The target was O-acetyl-ADP-ribose deacetylase from Eubacteriaceae.

Target sequence: MKKNPIGRIVVRRGSVAELAVPCIVSPTDPQLSGKGLTDQAVQKAGGRKLVEACREIGHLNVGEVAMTDGFQSDADHIIFTVGPQYTGKPEDIKDLAACYLNILEMVKEKDIHQVVIPAISCGGGGFPIEKAAPLAIETIRSWLRLNPDYSIIVFVIGIIPVVYEAYWQYLMDHPY

Starting minibinder sequence: SVEALERELPLRLAASIFRILEEARRAAGGGSGAAAKTRELVLDALYELAKEDHEEIERERERRRR

A model of the two together, with the target as the first chain:
């Protein structure tokens, strides 16, 4: 029998920018510019010191992550990641999966037990949610199965109904 | 049809992710750097599977064109 992980995936409605949680994820561009919808809201919430921390990071490649303090935001930590711009090519799958794996490895490395992850690349990045949601859920689910003793709640979050309903529908249709 | 493949293949790929991660973890072993090696192997395998799926769609497009 496969060992059942103690970690869980929970669908949540809303924006990451206002959450009082240990860790939120903010999709960004390679320059951490604060111009995308989520990126802007998060950097505004964290204030000037967060903007300065993003400038000190300077650059992230697609699939990479970097962690900052939450500063003035209500989150303790913020993980920035760069998701792919959707082209329909096989690189897009690899790059999106890399975001989720690198997020989960970083939260484990930092001993973090709650993380909130938006639908990476599904806004300005153009990744169709009906393709991204299965990939996100199964990547997270598989990581949990390979880390069965790591206690964590992974919230997958969206503001708009098409996003959070896609997560919810996938989990209902695939209970494993 | 191309439309049917485009709907089905993302779900099939998602269903393969656990096997890919499990195989990569076993292949990377338990030594220093095992986590980084596992990540590298997973991403390589996901890319190859996604490439196979992309090529299947392209072959169906070519067949429909003829």
């Amino acid at each position: 029998m496969k060992k059942n992980p103690i970690g869980r995936i929970v669908v949540r409605r809303g924006s990451v920018a206002e959450l009082a949680v240990p860790c939120i994820v903010s999709p960004t561009d390679p320059q951490l510019s604060g111009k995308g919808l989520t990126d802007q809201a998060v950097q505004k919430a964290g204030g000037r010191k967060l903007v300065e921390a993003c400038r000190e990071i300077g650059h992230l490649n697609v699939g990479e992550v970097a962690m900052t303090d939450g500063f003035q935001s209500d989150a303790d930590h913020i993980i920035f990641t760069v998701g792919p711009q959707y082209t329909g090519k096989p690189e897009d799958i690899k790059d999106l999966a890399a975001c989720y794996l690198n997020i989960l490895e970083m939260v484990k490395e930092k001993d973090i037990h709650q993380v909130v992850i938006p639908a990476i690349s599904c806004g300005g990045g153009g990744f169709p949610i009906e393709k991204a949601a299965p990939l996100a859920i199964e990547t997270i689910r598989s990581w949990l199965r390979l880390n069965p003793d790591y206690s964590i709640i992974v919230f997958v979050i969206g503001i708009i109904p098409v996003v959070y309903e896609a997560y919810w529908q996938y989990l209902m249709d695939h209970p494993y | 049809s191309v439309e049917a493949l485009e709907r089905e293949l993302p779900l099939r790929l998602a269903a393969s992710i656990f096997r890919i991660l499990e195989e990569a973890r076993r292949a990377a072993g338990g030594g220093s750097g095992a986590a980084a090696k596992t990540r590298e192997l997973v991403l390589d395998a996901l890319y190859e599977l996604a490439k196979e799926d992309h090529e299947e769609i392209e072959r169906e497009r070519e067949r429909r064109r003829r």

Nothing here was measured: every structure and every outcome came from a structure prediction model.

Ser16→Ala + Tyr47→Phe, made on the starting design, gave a far poorer predicted binder. In the starting binder, Ser16 on helix 1 had no stable contact with the target, while Tyr47 on helix 2 lay against target Pro90, Glu91 and Lys94. Each substitution removed a hydroxyl, and the variant could not be placed reliably on the target. The tyrosine hydroxyl may have suited its charged neighbours, but its role could not be separated from that of the serine. The starting design remained the current lead.

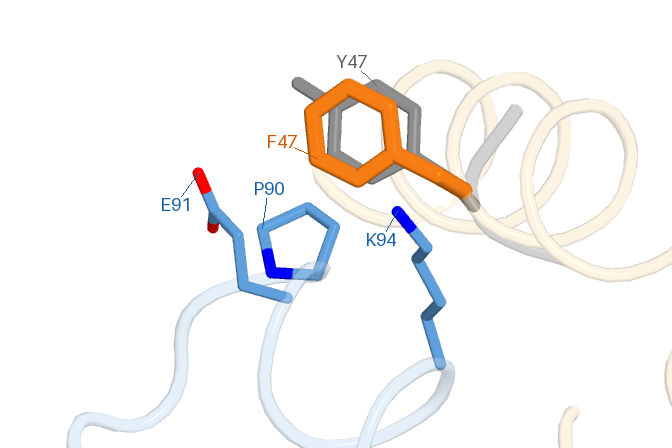
Tyr47→Phe beside target Pro90, Glu91 and Lys94, with the old side chain in gray, the new one in orange and the target's residues in blue. These views use one predicted model apiece and draw its polar contacts as dashes; the description keeps to bonds found in a majority of the models.

With Ile17→Tyr, predicted binding was much weaker than for the current lead. Ile17, on binder helix 1, had rested against Leu135 and Glu138 of a target helix, whereas the tyrosine variant had no well-defined binding mode. A large aromatic ring probably needed more room than the gap between these helices offered. The substitution was dropped.

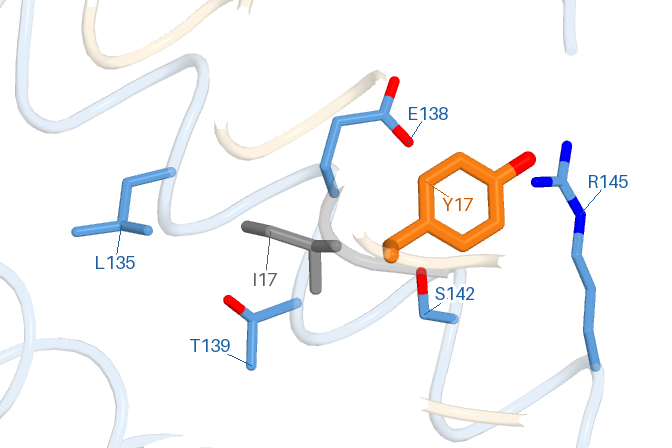
Ile17→Tyr, overlaid on the earlier design's pose, with target Leu135, Glu138, Thr139, Ser142 and Arg145.

Glu8→Ser was predicted to destabilize the complex severely. Glu8, on binder helix 1, had no consistent partner on the target, yet replacing it left the binder's placement uncertain. The contacts did not explain this result. Serine favors helices less than glutamate does, so an effect on the binder's own structure was one possibility. Glu8 was retained.

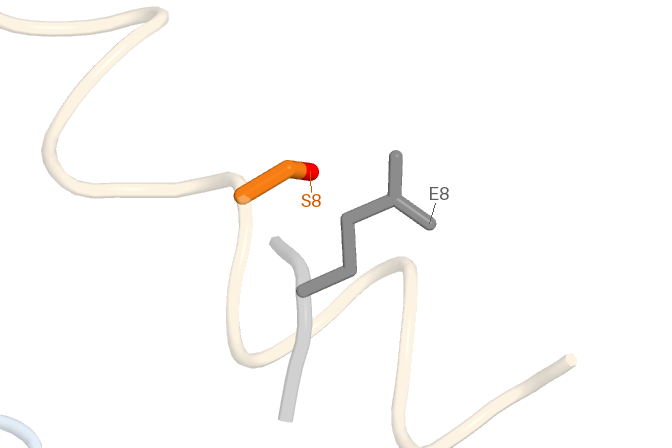
Glu8→Ser on the binder, with no target residue near enough to be drawn.

Ile17→Val produced a far better predicted binder. The binder's isoleucine had touched target Leu135 and Glu138, and the valine kept only the contact with Glu138. Valine is also hydrophobic and β-branched but is one carbon smaller, which may have let helix 1 settle more comfortably against the target. Together with the tyrosine result, this suggested a tight site where fit mattered more than reach. The variant became the current lead.

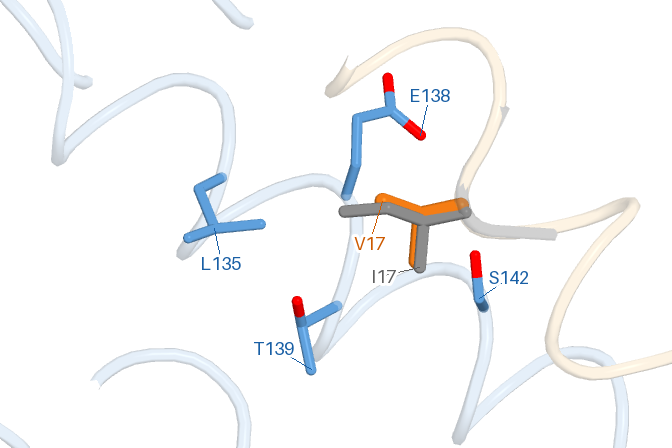
Ile17→Val with target Leu135, Glu138, Thr139 and Ser142.

Predicted binding was stronger when Pro10→Thr was added to the current lead. Pro10, on binder helix 1, had leaned on target Lys131. Threonine preserved that contact and also reached target Pro134, while binder Glu6, about a turn away, formed a salt bridge with Lys131. Proline lacks the backbone NH needed for a helical hydrogen bond, so its removal may have allowed this stretch to align better with the target. Thr10 was carried forward with Val17.

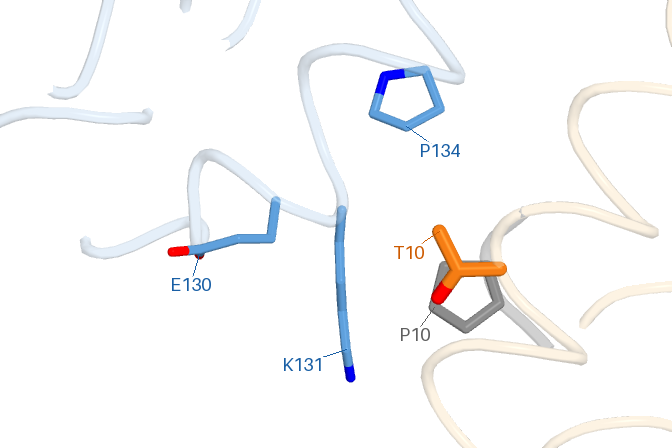
Pro10→Thr near target Glu130, Lys131 and Pro134.

Val17→Ile + Val42→Ile made predicted binding much weaker. The binder's restored Ile17 again met target Leu135 as well as Glu138. On binder helix 2, Val42 had sat against target Leu101, but Ile42 only grazed it, and neighbouring Leu43 lost its contact with target Ala97. Extra bulk on both helices may have held the binder away from its earlier seating. Isoleucine had already compared poorly with valine at position 17, so the cost of Ile42 itself remained unknown. Neither substitution was kept.

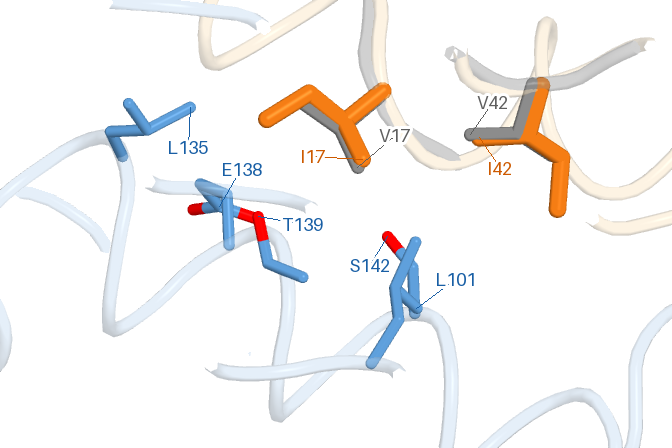
Val17→Ile + Val42→Ile with target Leu101, Leu135, Glu138, Thr139 and Ser142.

The Leu13→Ile variant was a poorer predicted binder than the current lead. Leu13, on binder helix 1, had nestled against target Ile93. Isoleucine made only glancing contact with Ile93 and target Leu135, and binder Thr10 no longer reached target Pro134. Because the two side chains are isomers, shape was the likely cause: branching closer to the backbone seemed to fit this hydrophobic patch less well. Leu13 stayed.

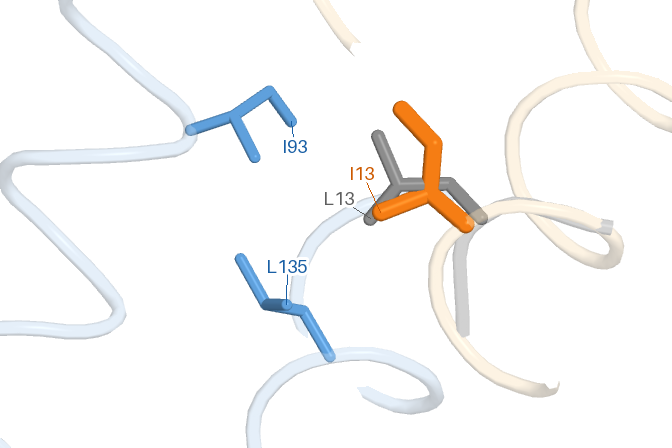
Leu13→Ile next to target Ile93 and Leu135.

Tyr47→Arg was predicted to destabilize the complex greatly. On binder helix 2, the arginine formed a salt bridge with target Glu91 and still lay along target Lys94, but it gave up the tyrosine's contact with target Pro90. Aromatic rings often sit well against proline, and an exposed ion pair on a flexible side chain was apparently no substitute. The positive charge of Lys94 may also have disfavored arginine. The current lead kept Tyr47.

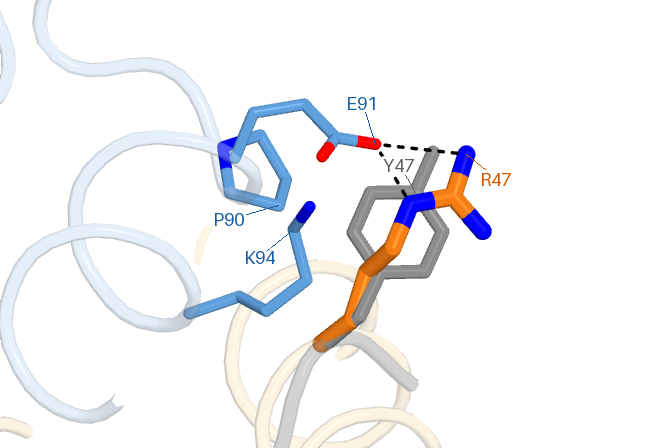
Tyr47→Arg with target Pro90, Glu91 and Lys94.

Ala50→Leu yielded a much poorer predicted binder. Ala50, one turn beyond Tyr47 on binder helix 2, had tucked its methyl group against target Pro90 and Ile93. With leucine there, no dependable arrangement of the complex emerged, so there were no new contacts to interpret. The helix probably passed too close to the target to admit a larger side chain, even a hydrophobic one. The variant was set aside.

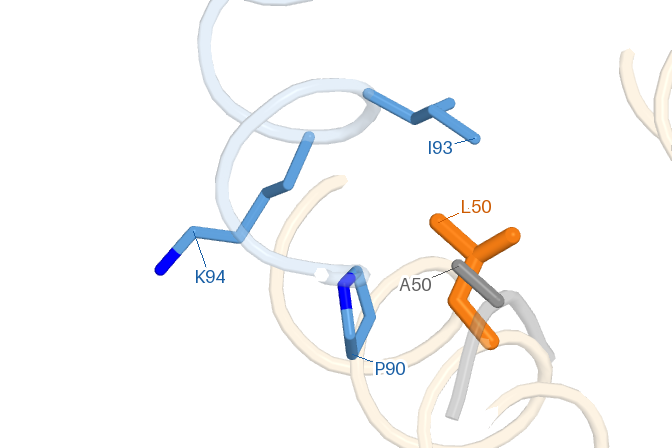
Ala50→Leu beside target Pro90, Ile93 and Lys94.

Arg25→Lys left predicted binding essentially unchanged. From the far end of binder helix 1, both side chains donated a hydrogen bond to the backbone of target Leu146 and lay against that residue. Each has a long aliphatic stem and a positively charged donor at its tip, which plausibly made them interchangeable here. The current lead continued with Arg25.

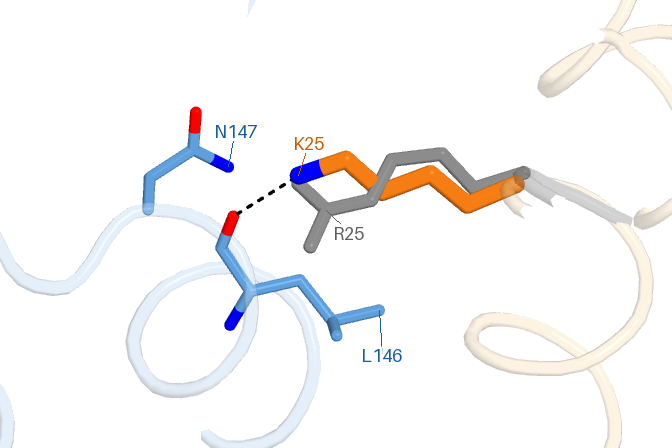
Arg25→Lys near target Leu146 and Asn147.

For Leu43→Lys, predicted binding was weaker. Leu43, on binder helix 2, had covered Lys94, Ala97 and Ala98 of a target helix, and the lysine held on to Lys94 and Ala98 but lost Ala97. Contacts appeared elsewhere, with binder Val17, Leu21 and Leu46 meeting target Thr139, Leu101 and Lys94 respectively, but they did not make up the difference. The nonpolar alanine surface likely suited leucine better than a charged residue, particularly with a target lysine next to it. Leu43 was retained.

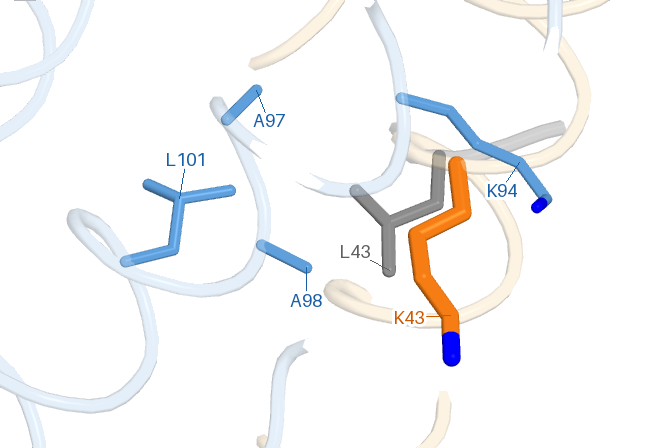
Leu43→Lys with target Lys94, Ala97, Ala98 and Leu101.

Leu11→Lys + Glu22→Val was about as good a predicted binder as the current lead. On binder helix 1, Leu11 had contacted target Pro134 and Tyr170, and Glu22 had contacted target Leu146. Lys11 found no lasting partner, and Val22 merely brushed Leu146. The original contacts may therefore have contributed little, although opposing effects of the two substitutions could not be excluded. Neither was carried forward.

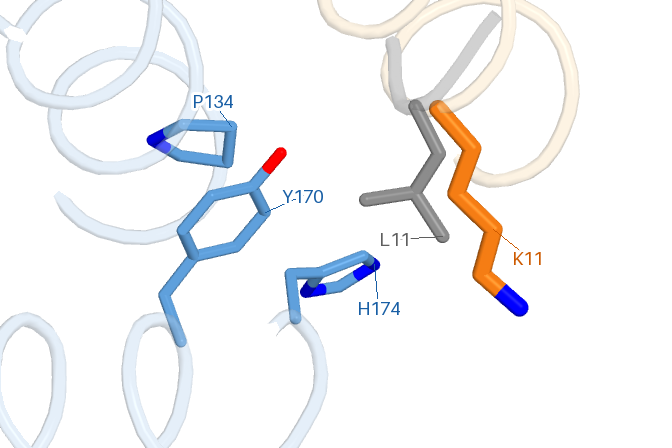
Leu11→Lys near target Pro134, Tyr170 and His174.

Arg25→Leu + Ala50→Val was predicted to destabilize the complex by a wide margin. The binder no longer adopted a trustworthy position on the target. A leucine side chain could not supply the hydrogen bond that binder Arg25 had made to the backbone of target Leu146, and valine added bulk where binder Ala50 had met target Pro90 and Ile93. Crowding at position 50 would agree with the Ala50→Leu result, but either substitution, or both, could have been responsible. The current lead was unchanged.

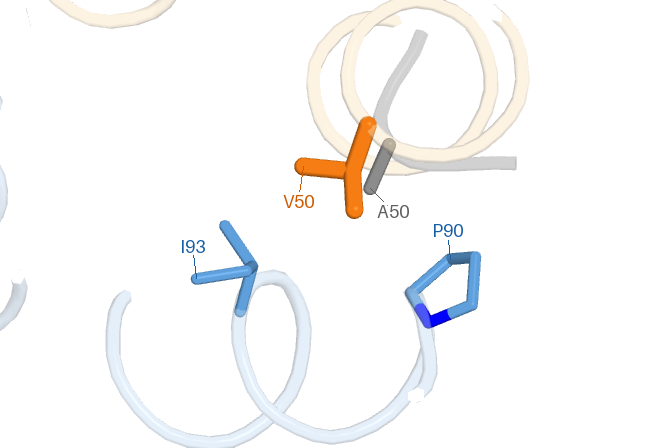
Ala50→Val beside target Pro90 and Ile93.

Predicted binding was far weaker with Ala14→Met. Ala14, on binder helix 1, had fitted against target Pro134 and Glu138, whereas methionine contacted Pro134 and Leu135. Its neighbours were disturbed too: binder Thr10 lost target Lys131 and Pro134, and binder Leu11 lost Pro134. New packing of binder Glu6 against target Lys131, and of binder Arg39 against target Glu105, did not compensate. The long side chain seemed to act as a wedge between closely approaching helices, and Ala14 was kept.

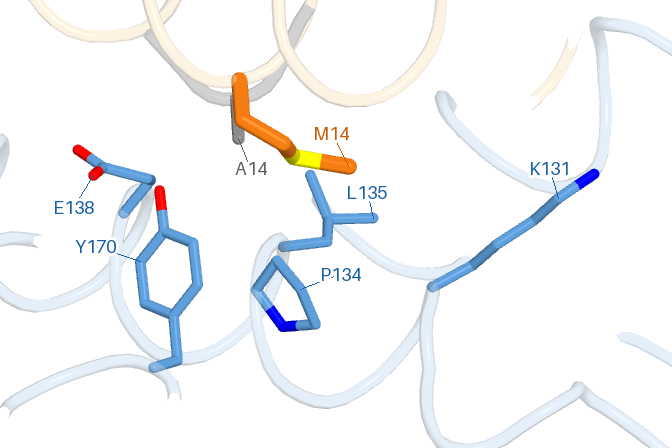
Ala14→Met with target Lys131, Pro134, Leu135, Glu138 and Tyr170.

Val42→Thr + Arg66→Gln was predicted to stabilize the complex. On binder helix 2, Thr42 rested against target Leu101 just as valine had, consistent with a similar shape in which a hydroxyl replaces a methyl group. Position 66, in the loop at the binder's C terminus, made no persistent target contact as either arginine or glutamine. The contacts did not account for the gain, and neither substitution was tested alone. Both were carried forward.

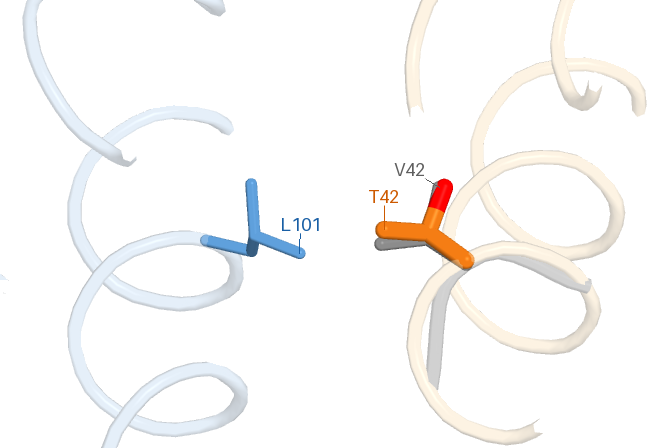
Val42→Thr next to target Leu101.

That variant was the best design overall. It differed from the start by Pro10→Thr + Ile17→Val + Val42→Thr + Arg66→Gln and was a far better predicted binder, with a confidently modelled interface.

Final minibinder sequence: SVEALERELTLRLAASVFRILEEARRAAGGGSGAAAKTRELTLDALYELAKEDHEEIERERERRRQ

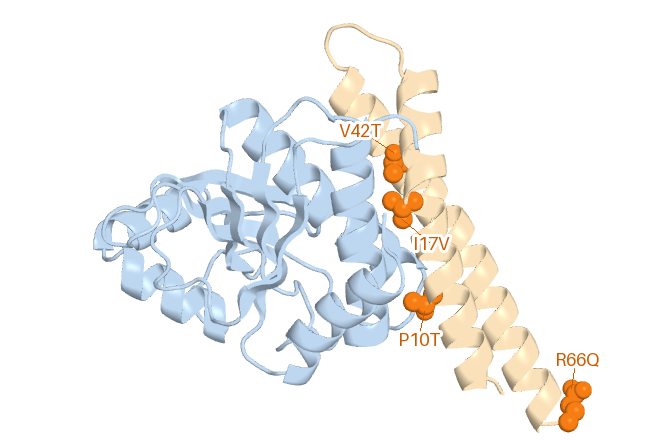
The whole final complex, with the target in pale blue, the binder in pale orange and the side chains that differ from the start as orange spheres.

Against this target, the predictions favored two closely seated helices with compact side chains at their nearest approaches. Binder helix 1 ran along the target from Lys131 to Leu146. It did best with threonine rather than proline at position 10, accompanied by the salt bridge from Glu6 to target Lys131, and with leucine at 13, alanine at 14 and valine at 17. Arginine or lysine at 25 served about equally as a donor to the backbone of target Leu146. Binder Phe18 and Leu21 supplied hydrophobic packing around target Ser142 and Leu146, although neither was varied.

On binder helix 2, the predictions favored a small β-branched residue at 42 against target Leu101, leucine at 43 over target Ala97 and Ala98, tyrosine at 47 across target Pro90, Glu91 and Lys94, and alanine at 50 against target Pro90 and Ile93. Hydrogen bonds from binder Arg39 to target Asn102 and from binder His54 to the backbone of target Gly88 flanked this surface, but their importance went untested.

The predictions argued against added bulk at binder positions 14, 17 and 50, isoleucine at 13, and positively charged replacements at 43 and 47, even when a salt bridge resulted. They also disfavored serine in place of Glu8, a sign that a residue without target contacts was not necessarily free to change.